# Tuning a minibinder against a DjlA N-terminal domain protein

The target is a co-chaperone DjlA N-terminal domain-containing protein from Cytophagales, possibly just one domain of it. Its binding site is a mostly helical surface with charged, polar and hydrophobic side chains.

Target sequence: MQELTLEERDIYRAIGELAYVIATVDNVLSKSEKVVFTEAVKEDLGRNSWLALDRFEQLENEQIDHNLDATYNRVLFVIRKNKDVLTEDHIEKFISVLEKVAGVSGVSEEELAIINQFQVDVKRIYKQNNS

Starting sequence of the 94-residue minibinder: SEEEEEEHIEAFDKAMTIVSNILRLYPKDPEVRKLNYKLFNVASALSIKSLDKFAKIFKKIAKKAKKMTKEEIISVLKKVLKEIEKVAEEEAKQ

Structure prediction before any mutation:
């Protein structure tokens, strides 16, 4: 079993944080919504999903007041810091999981805007690093 | 403009990399994580000039961080956070 680098682990944790904050932007998740959220994360992130889910559990336990814009900026910072390990496969999985988790809590204009901006920003990071 | 946006991102990343290296000493501590969230939130609103100023302050703290307790690091960074909040408020009025 190949272990992830520290850099790749950081990226998966960051996506878990963003996914959680997007899913909870309007409301806390119900018990059933948490199951759907967890299953979506496992489905798209596969064997590396445990890093994102660990982050989800950490955030719930800490009860930190989350600001979506601040979370977004922090997540993009982590991705930029670790851009050398970022792949097209990561980008596809991350966008997919964010879209699925937005559907769990009901899709809002704010969630759609953040996901669209994430797609633009992460592809820009990838392109600049690989051109 | 796109160039100004990229320059702001570079200034933000420079300052936050130093903060991240300090706080990585205590990666799972809830108080440290709360401080990290607050620092990122207020710093994103700062001008490039202010980001560069606070990066220098964070660098001085980083040099001493290994000789400081967790509580001392939290205390000094909370003081810096209050200064950043003041500057961000003043810049928002302009």
């Amino acid at each position: 079993m190949q272990e992830l680098t520290l850099e790749e682990r950081d990226i998966y944790r960051a996506i878990g944080e963003l996914a959680y904050v997007i899913a909870t932007v309007d409301n806390v998740l119900s018990k059933s919504e948490k199951v759907v959220f967890t299953e979506a994360v496992k489905e798209d992130l596969g064997r590396n999903s445990w890093l994102a889910l660990d982050r989800f559990e950490q955030l719930e336990n800490e009860q930190i007041d989350h600001n979506l814009d601040a979370t977004y900026n922090r997540v993009l910072f982590v991705i930029r810091k670790n851009k050398d390990v970022l792949t097209e496969d990561h980008i596809e999985k991350f966008i997919s999981v964010l879209e699925k988790v937005a559907g769990v809590s009901g899709v809002s204009e704010e969630e759609l805007a953040i996901i669209n901006q994430f797609q633009v920003d992460v592809k820009r990071i990838y392109k600049q690093n690989n051109s | 403009s796109e160039e100004e946006e990229e320059e702001h991102i570079e200034a933000f990343d420079k300052a936050m990399t130093i903060v991240s290296n300090i706080l990585r000493l205590y990666p799972k501590d809830p108080e440290v994580r709360k401080l990290n969230y607050k620092l990122f939130n207020v710093a994103s609103a700062l001008s490039i000039k202010s980001l560069d100023k606070f990066a220098k302050i964070f660098k001085k703290i980083a040099k001493k961080a290994k000789k400081m307790t967790k509580e001392e690091i939290i205390s000094v960074l909370k003081k810096v956070l209050k200064e950043i909040e003041k500057v961000a408020e003043e810049e928002a009025k302009q």

Every structure and outcome here is computed, and none is measured. Each variant is made from the working design, the best so far, and compared with it. Substitutions always refer to the binder.

## Helices 1 and 2 and their charged neighbours

What does I9E+T17W+Y37D do to the starting design? Binder I9 rests on target R80, T17 on target F77, and Y37 among target L59, I64, H66 and R74. The variant ranks far worse and is dropped, with no reliable model of the complex. Trading a well-packed ring for a short acid is probably costly, but any of the three substitutions could contribute.

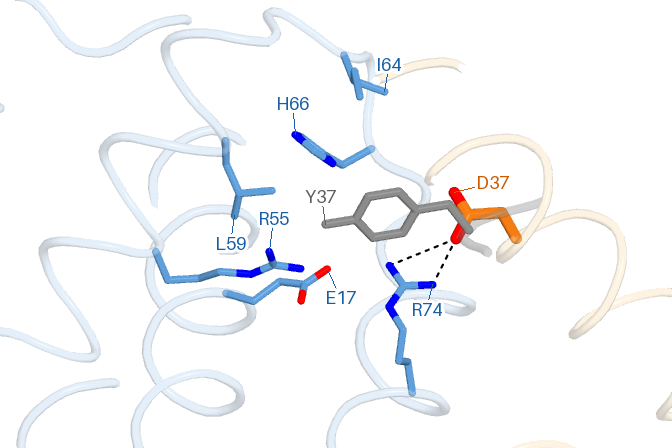
Y37D near target L59, I64, H66 and R74, with the old side chain gray, the new one orange and target residues blue. Throughout, dashed lines are the polar contacts of just the one model drawn; the text follows the consensus of the predictions, so the two can differ.

How does I9Y+R33S fare? Binder I9 touches target R80, while R33 lies against target Q58, forms a salt bridge with E62 and sits near the like charge of R55. The result is a predicted loss, so the starting design stays. The binder's placement is uncertain, though serine may be too short to replace arginine's contacts.

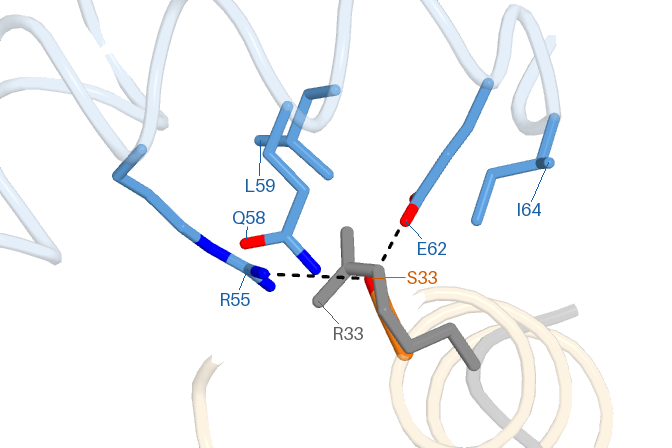
R33S beside target R55, Q58 and E62.

What follows from the charge reversal K34E? The original lysine only grazes target I64. The modelled interaction gets far weaker, with no dependable bound arrangement, and the variant is set aside. So marginal a contact does not explain the loss.

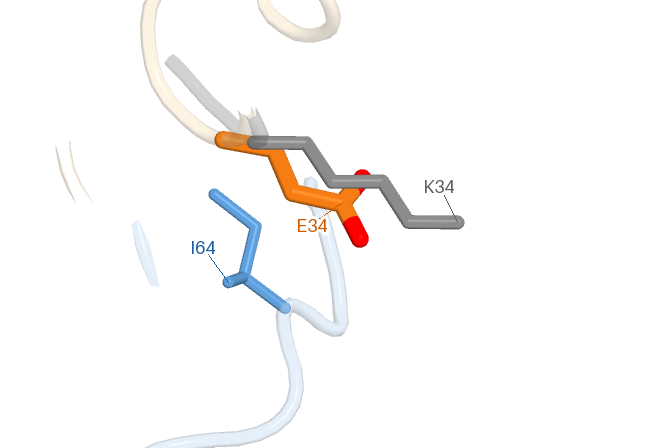
K34E near target I64, with the variant laid onto the earlier design's pose.

What about E5Y+R33E? Binder E5 has no consistent partner, and R33 sits by both positive R55 and negative E62 of the target. This variant ranks higher and becomes the working design. Binder E33 now forms a salt bridge with target R55, though it is close to E62, and Y5 brushes target D121 and R124. Binder Y37 gains a hydrogen bond to target R55, and D13 gains packing against target R80. Turning repulsion from R55 into attraction plausibly helps, but neither substitution is tested alone.

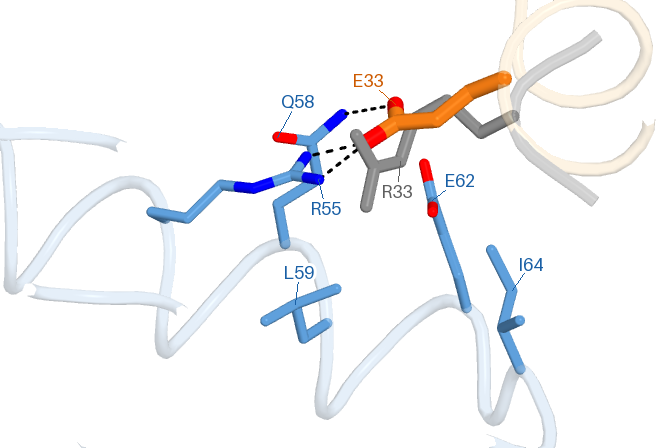
R33E with target R55, Q58 and E62.

## The patch around target F77 and R80

Where does R24Y+E33A+F40I rank? Binder R24 is near the like charge of target K81, E33 pairs with target R55, and F40 lies on target R74 and F77. It ranks far lower and is discarded. No trustworthy complex emerges, but giving up both a salt bridge and an aromatic ring may outweigh any relief near K81.

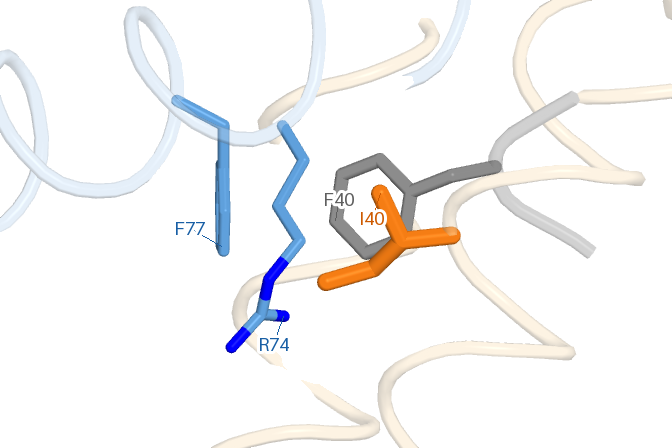
F40I next to target R74 and F77.

What is the effect of M16E+N36K? Binder M16 leans on target F77, and N36 just reaches target R74. The predicted loss is large, and neither substitution is kept. Although the bound position is unresolved, both look chemically awkward: one would put an acid against a hydrophobic ring, the other a positive charge near an arginine.

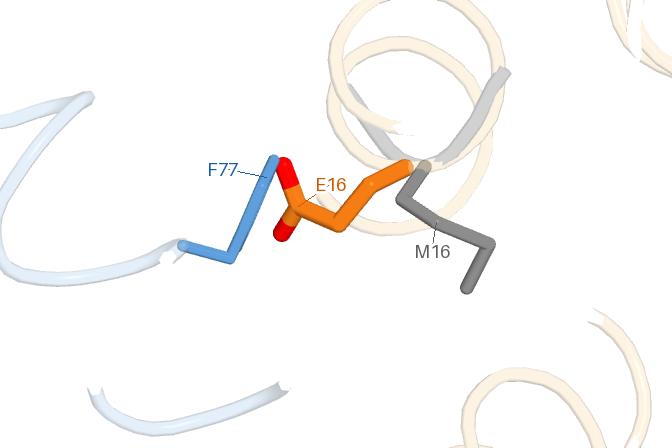
M16E by target F77, with the variant superimposed on the earlier design's pose.

How does F40Q behave on its own? The binder's phenylalanine covers target R74 and F77. The modelled interaction gets weaker, so F40 stays. Glutamine touches the same two residues, while nearby contacts shift: binder F12 gains packing on target F77, T17 loses it, and Y37 loses a hydrogen bond to target E17. A polar amide probably matches this surface less well than a broad, nonpolar ring.

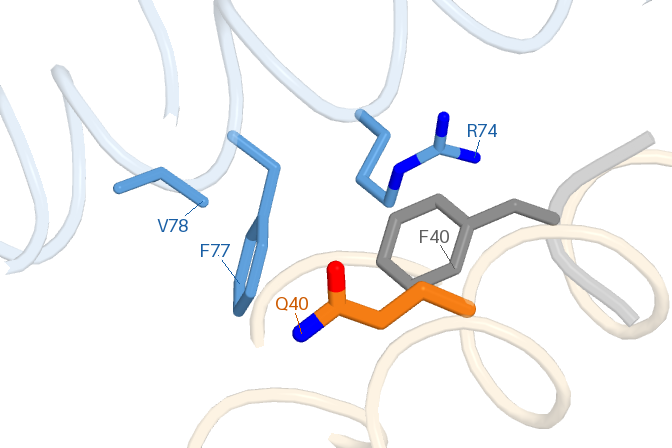
F40Q among target R74, F77 and V78.

What comes of E6D+F12L+D13I? Binder E6 forms a salt bridge with target R124, and F12 skims target N73, F77 and R80. Binder D13 lies against target F77 and R80, pairing with the arginine's charge. The variant ranks far worse and is not retained. It cannot be placed reliably, and losing the acid beside R80 is one plausible cause.

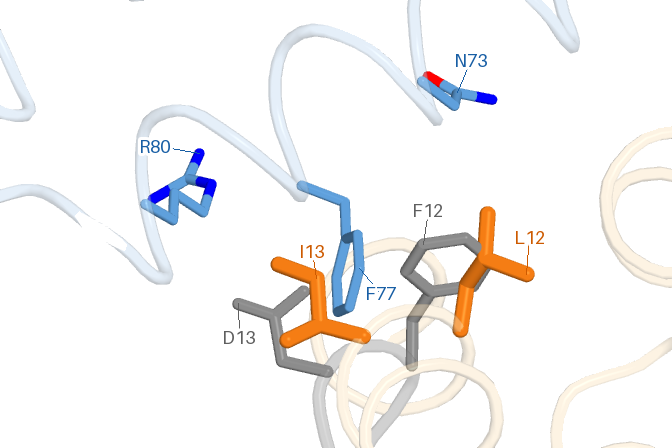
D13I and F12L facing target N73, F77 and R80.

And M16I+T17L+F40D? All three original residues touch target F77, and binder F40 also meets target R74. A large predicted loss leaves the working design unchanged. There is no clear complex to inspect, but reshaping so much of the packing around F77, and adding a charge there, probably spoils the fit.

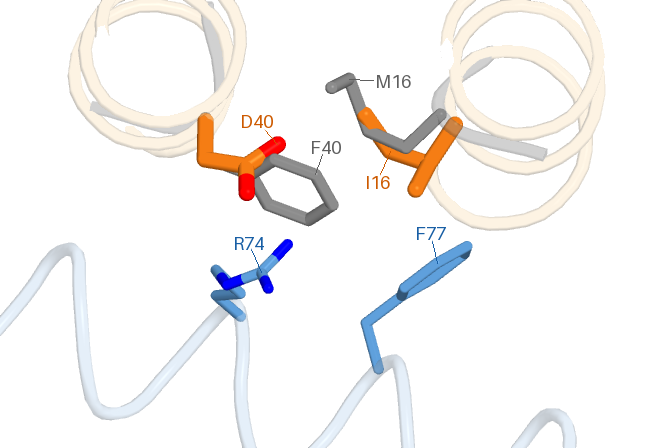
F40D and M16I near target R74 and F77, with the variant overlaid on the earlier design's pose.

How does I9R+M16F compare? Binder I9 sits against target R80, and M16 against target F77. The pair ranks far lower and is dropped, with its placement in doubt. The new arginine might repel R80, although its effect cannot be separated from that of M16F.

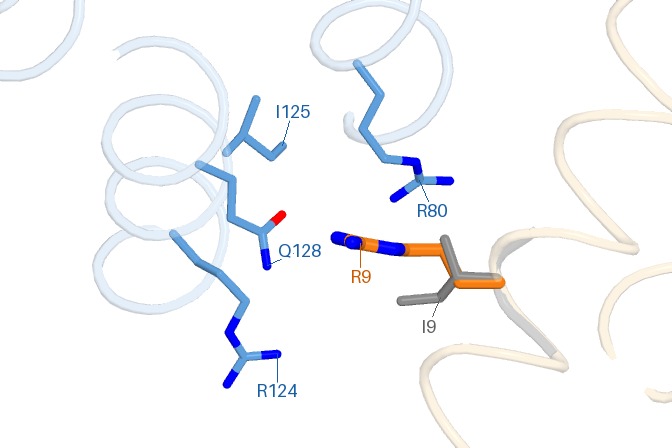
I9R near target R80, R124, I125 and Q128, with the variant laid onto the earlier design's pose.

## The binder loop and its flanking helices

What does P27E change? This proline, in the loop between binder helices 1 and 2, has no lasting contact with the target. The modelled interaction gets stronger, and P27E joins the working design. The glutamate forms a salt bridge with target R9, and binder P30 settles against target E62. These gains seem to outweigh the costs: binder R24 approaches the like charge of target R9, T17 leaves target F77, and Y37 loses its hydrogen bond to target R55.

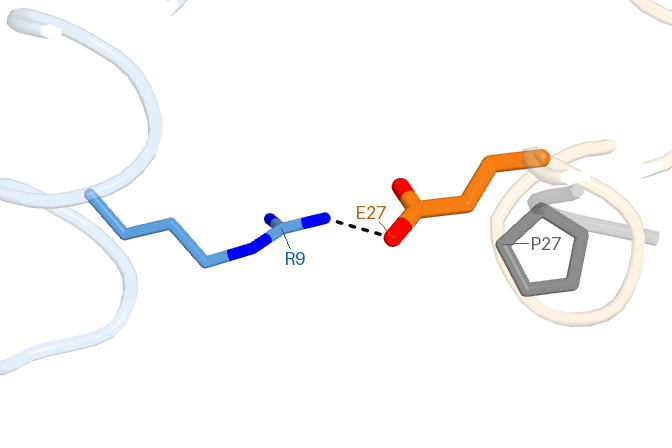
P27E beside target R9.

What happens with D13E+F40V? Binder D13 touches target F77 and pairs with R80, while F40 rests on target R74 and F77. The variant ranks far worse and is set aside, with no convincing bound model. Valine may leave the ring's space unfilled, and glutamate may be too long despite keeping the charge.

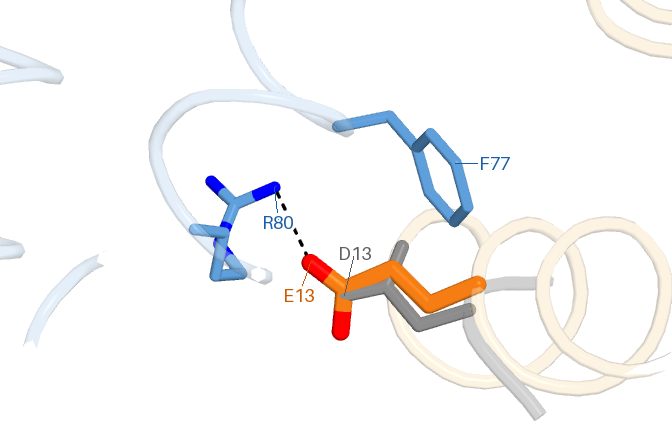
D13E with target F77 and R80.

Where does M16F+F40M+I48L land? Binder M16 contacts target F77, F40 contacts target R74 and F77, and I48 in helix 3 has no regular target partner. It ranks lower and is not carried forward. Binder F16 and M40 keep their predecessors' partners and L48 gains none, while S20 slips off target F77. Losing the flat ring at position 40 is a reasonable suspect, given F40Q.

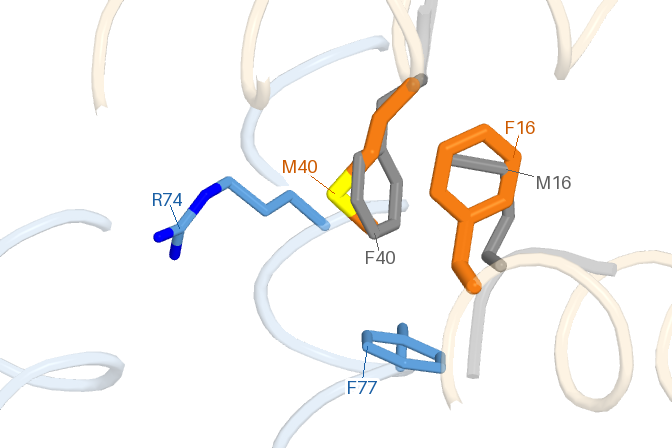
F40M and M16F against target R74 and F77.

What does D13V do alone? The binder's aspartate lies on target F77 and forms a salt bridge with R80. The modelled interaction gets far weaker, so D13 remains. The binder has no well-defined placement, which suggests that a small hydrophobic side chain cannot make up for the lost charge pair.

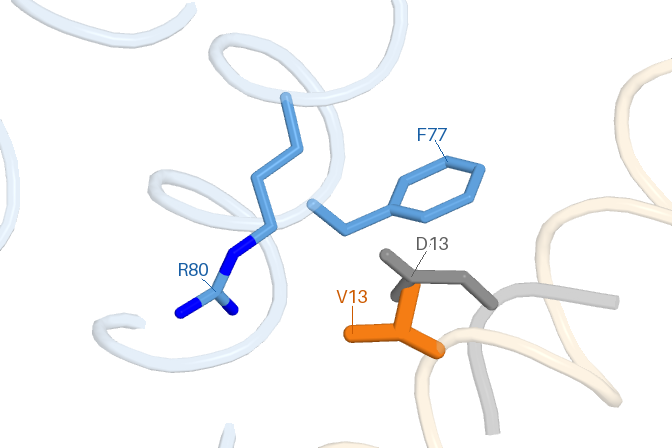
D13V beside target F77 and R80.

## Polar and aromatic contacts along the helices

How does S44Q turn out? The serine on binder helix 2 makes only glancing contact with target N73. There is a predicted gain, and the working design takes up S44Q. Glutamine hydrogen-bonds to N73, probably thanks to its longer reach. Wider shifts may also matter: binder T17 meets target K81, E27 gains a backbone hydrogen bond with target Q58, and E33 meets target I64. Meanwhile, binder E6 loses its salt bridge to target R124, and S20 loses contacts with target F77 and K81.

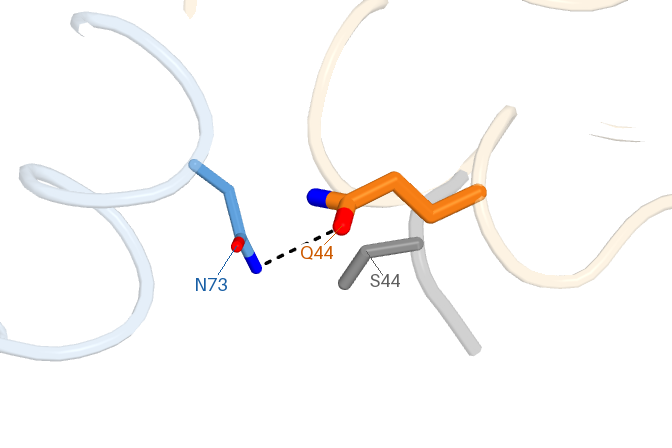
S44Q next to target N73.

What about M16F+E33N+N41D? Binder M16 rests on target F77, and N41 lightly brushes target A70 and R74. Binder E33 pairs with target R55, hydrogen-bonds to Q58 and touches I64, but lies near negative E62. The variant ranks better, and all three substitutions are carried forward.

Binder F16 stays on target F77, N33 hydrogen-bonds to target R55 and E62, and D41 forms a salt bridge with target R74. Binder F12 and S20 also close onto target F77, although Q44 loses its bond to target N73. A neutral amide may suit a spot between opposite charges, and an acid complements R74, but no single substitution can take the credit.

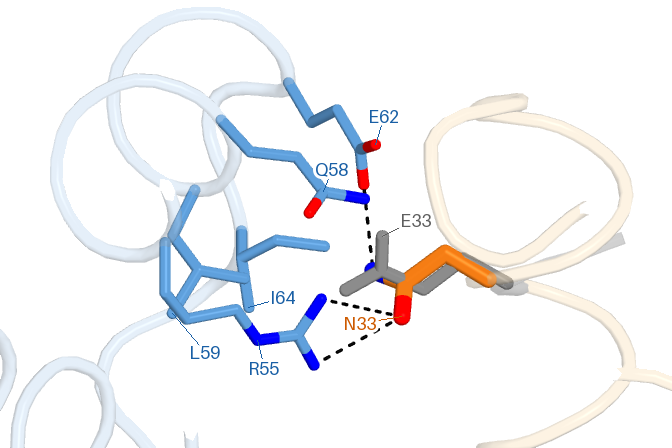
E33N among target R55, Q58, E62 and I64.

What results from T17D+F40L? Binder T17 touches target K81, and F40 spans target N73, R74 and F77. The outcome is a predicted loss, and the working design stands. Binder D17 gains a salt bridge with target K81, while L40 keeps target R74 and F77 but no longer reaches N73. Leucine's smaller surface may cost more than the new charge pair returns, though the two effects are not isolated.

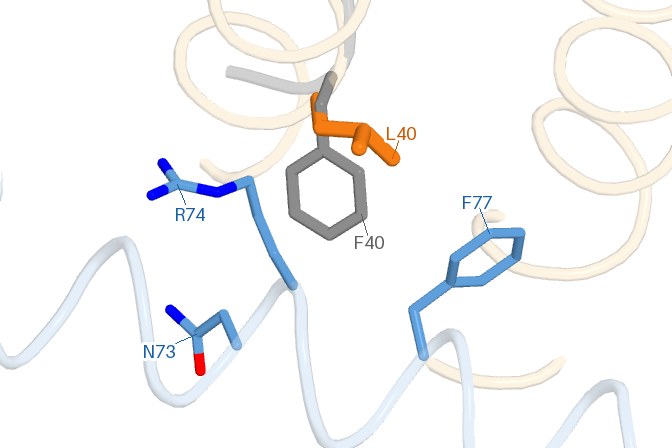
F40L by target N73, R74 and F77.

How does S20H+L23Q+K38L fare? Binder S20 sits against target F77 and K81, whereas L23 and K38 have no persistent target contacts. The variant ranks lower and is not kept. Binder H20 retains both partners and adds a hydrogen bond to target D10, while Q23 and L38 find no partner. Binder N21 loses its hydrogen bond to target K81, perhaps through crowding, but the contacts do not clearly explain the result.

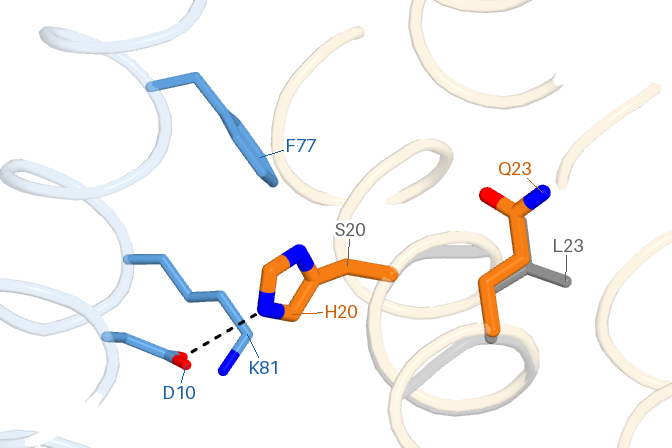
S20H and L23Q with target D10, F77 and K81.

## The interface as a whole

Which design ranks highest? It carries E5Y+M16F+P27E+R33N+N41D+S44Q, ranks far better than the start, and has a confidently predicted interface.

Final sequence: SEEEYEEHIEAFDKAFTIVSNILRLYEKDPEVNKLNYKLFDVAQALSIKSLDKFAKIFKKIAKKAKKMTKEEIISVLKKVLKEIEKVAEEEAKQ

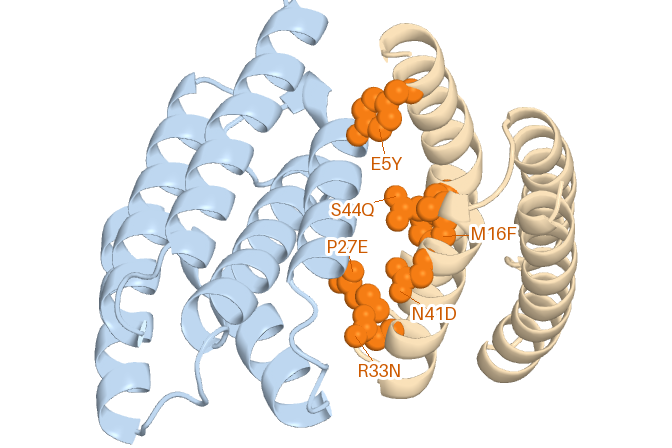
The whole final complex, with the target pale blue, the binder pale orange and side chains that differ from the start shown as orange spheres.

What does this target want from a binder? The predictions favor close packing around target F77, supplied by binder F12, F16 and F40 with the small S20 alongside. The case for a ring is clearest at position 40, where every variant that replaces it ranks lower. Next to this patch, they favor an aspartate at binder position 13 to pair with target R80, with hydrophobic I9 lying along that arginine.

On helix 2, the favored design keeps Y37, which packs against target I64 and R74 and hydrogen-bonds to E17 and R55. It also places a neutral amide at position 33 between target R55 and E62, and an acid at 41 opposite target R74. Single substitutions support glutamate at loop position 27, which ends up paired with target R13, and glutamine at 44, though its hydrogen bond does not persist.

The predictions argue against removing the charge of binder D13, replacing the ring of F40, or reversing the charge of K34. With less certainty, since these come only in combination, they also disfavor charged side chains at binder positions 9, 16 and 37.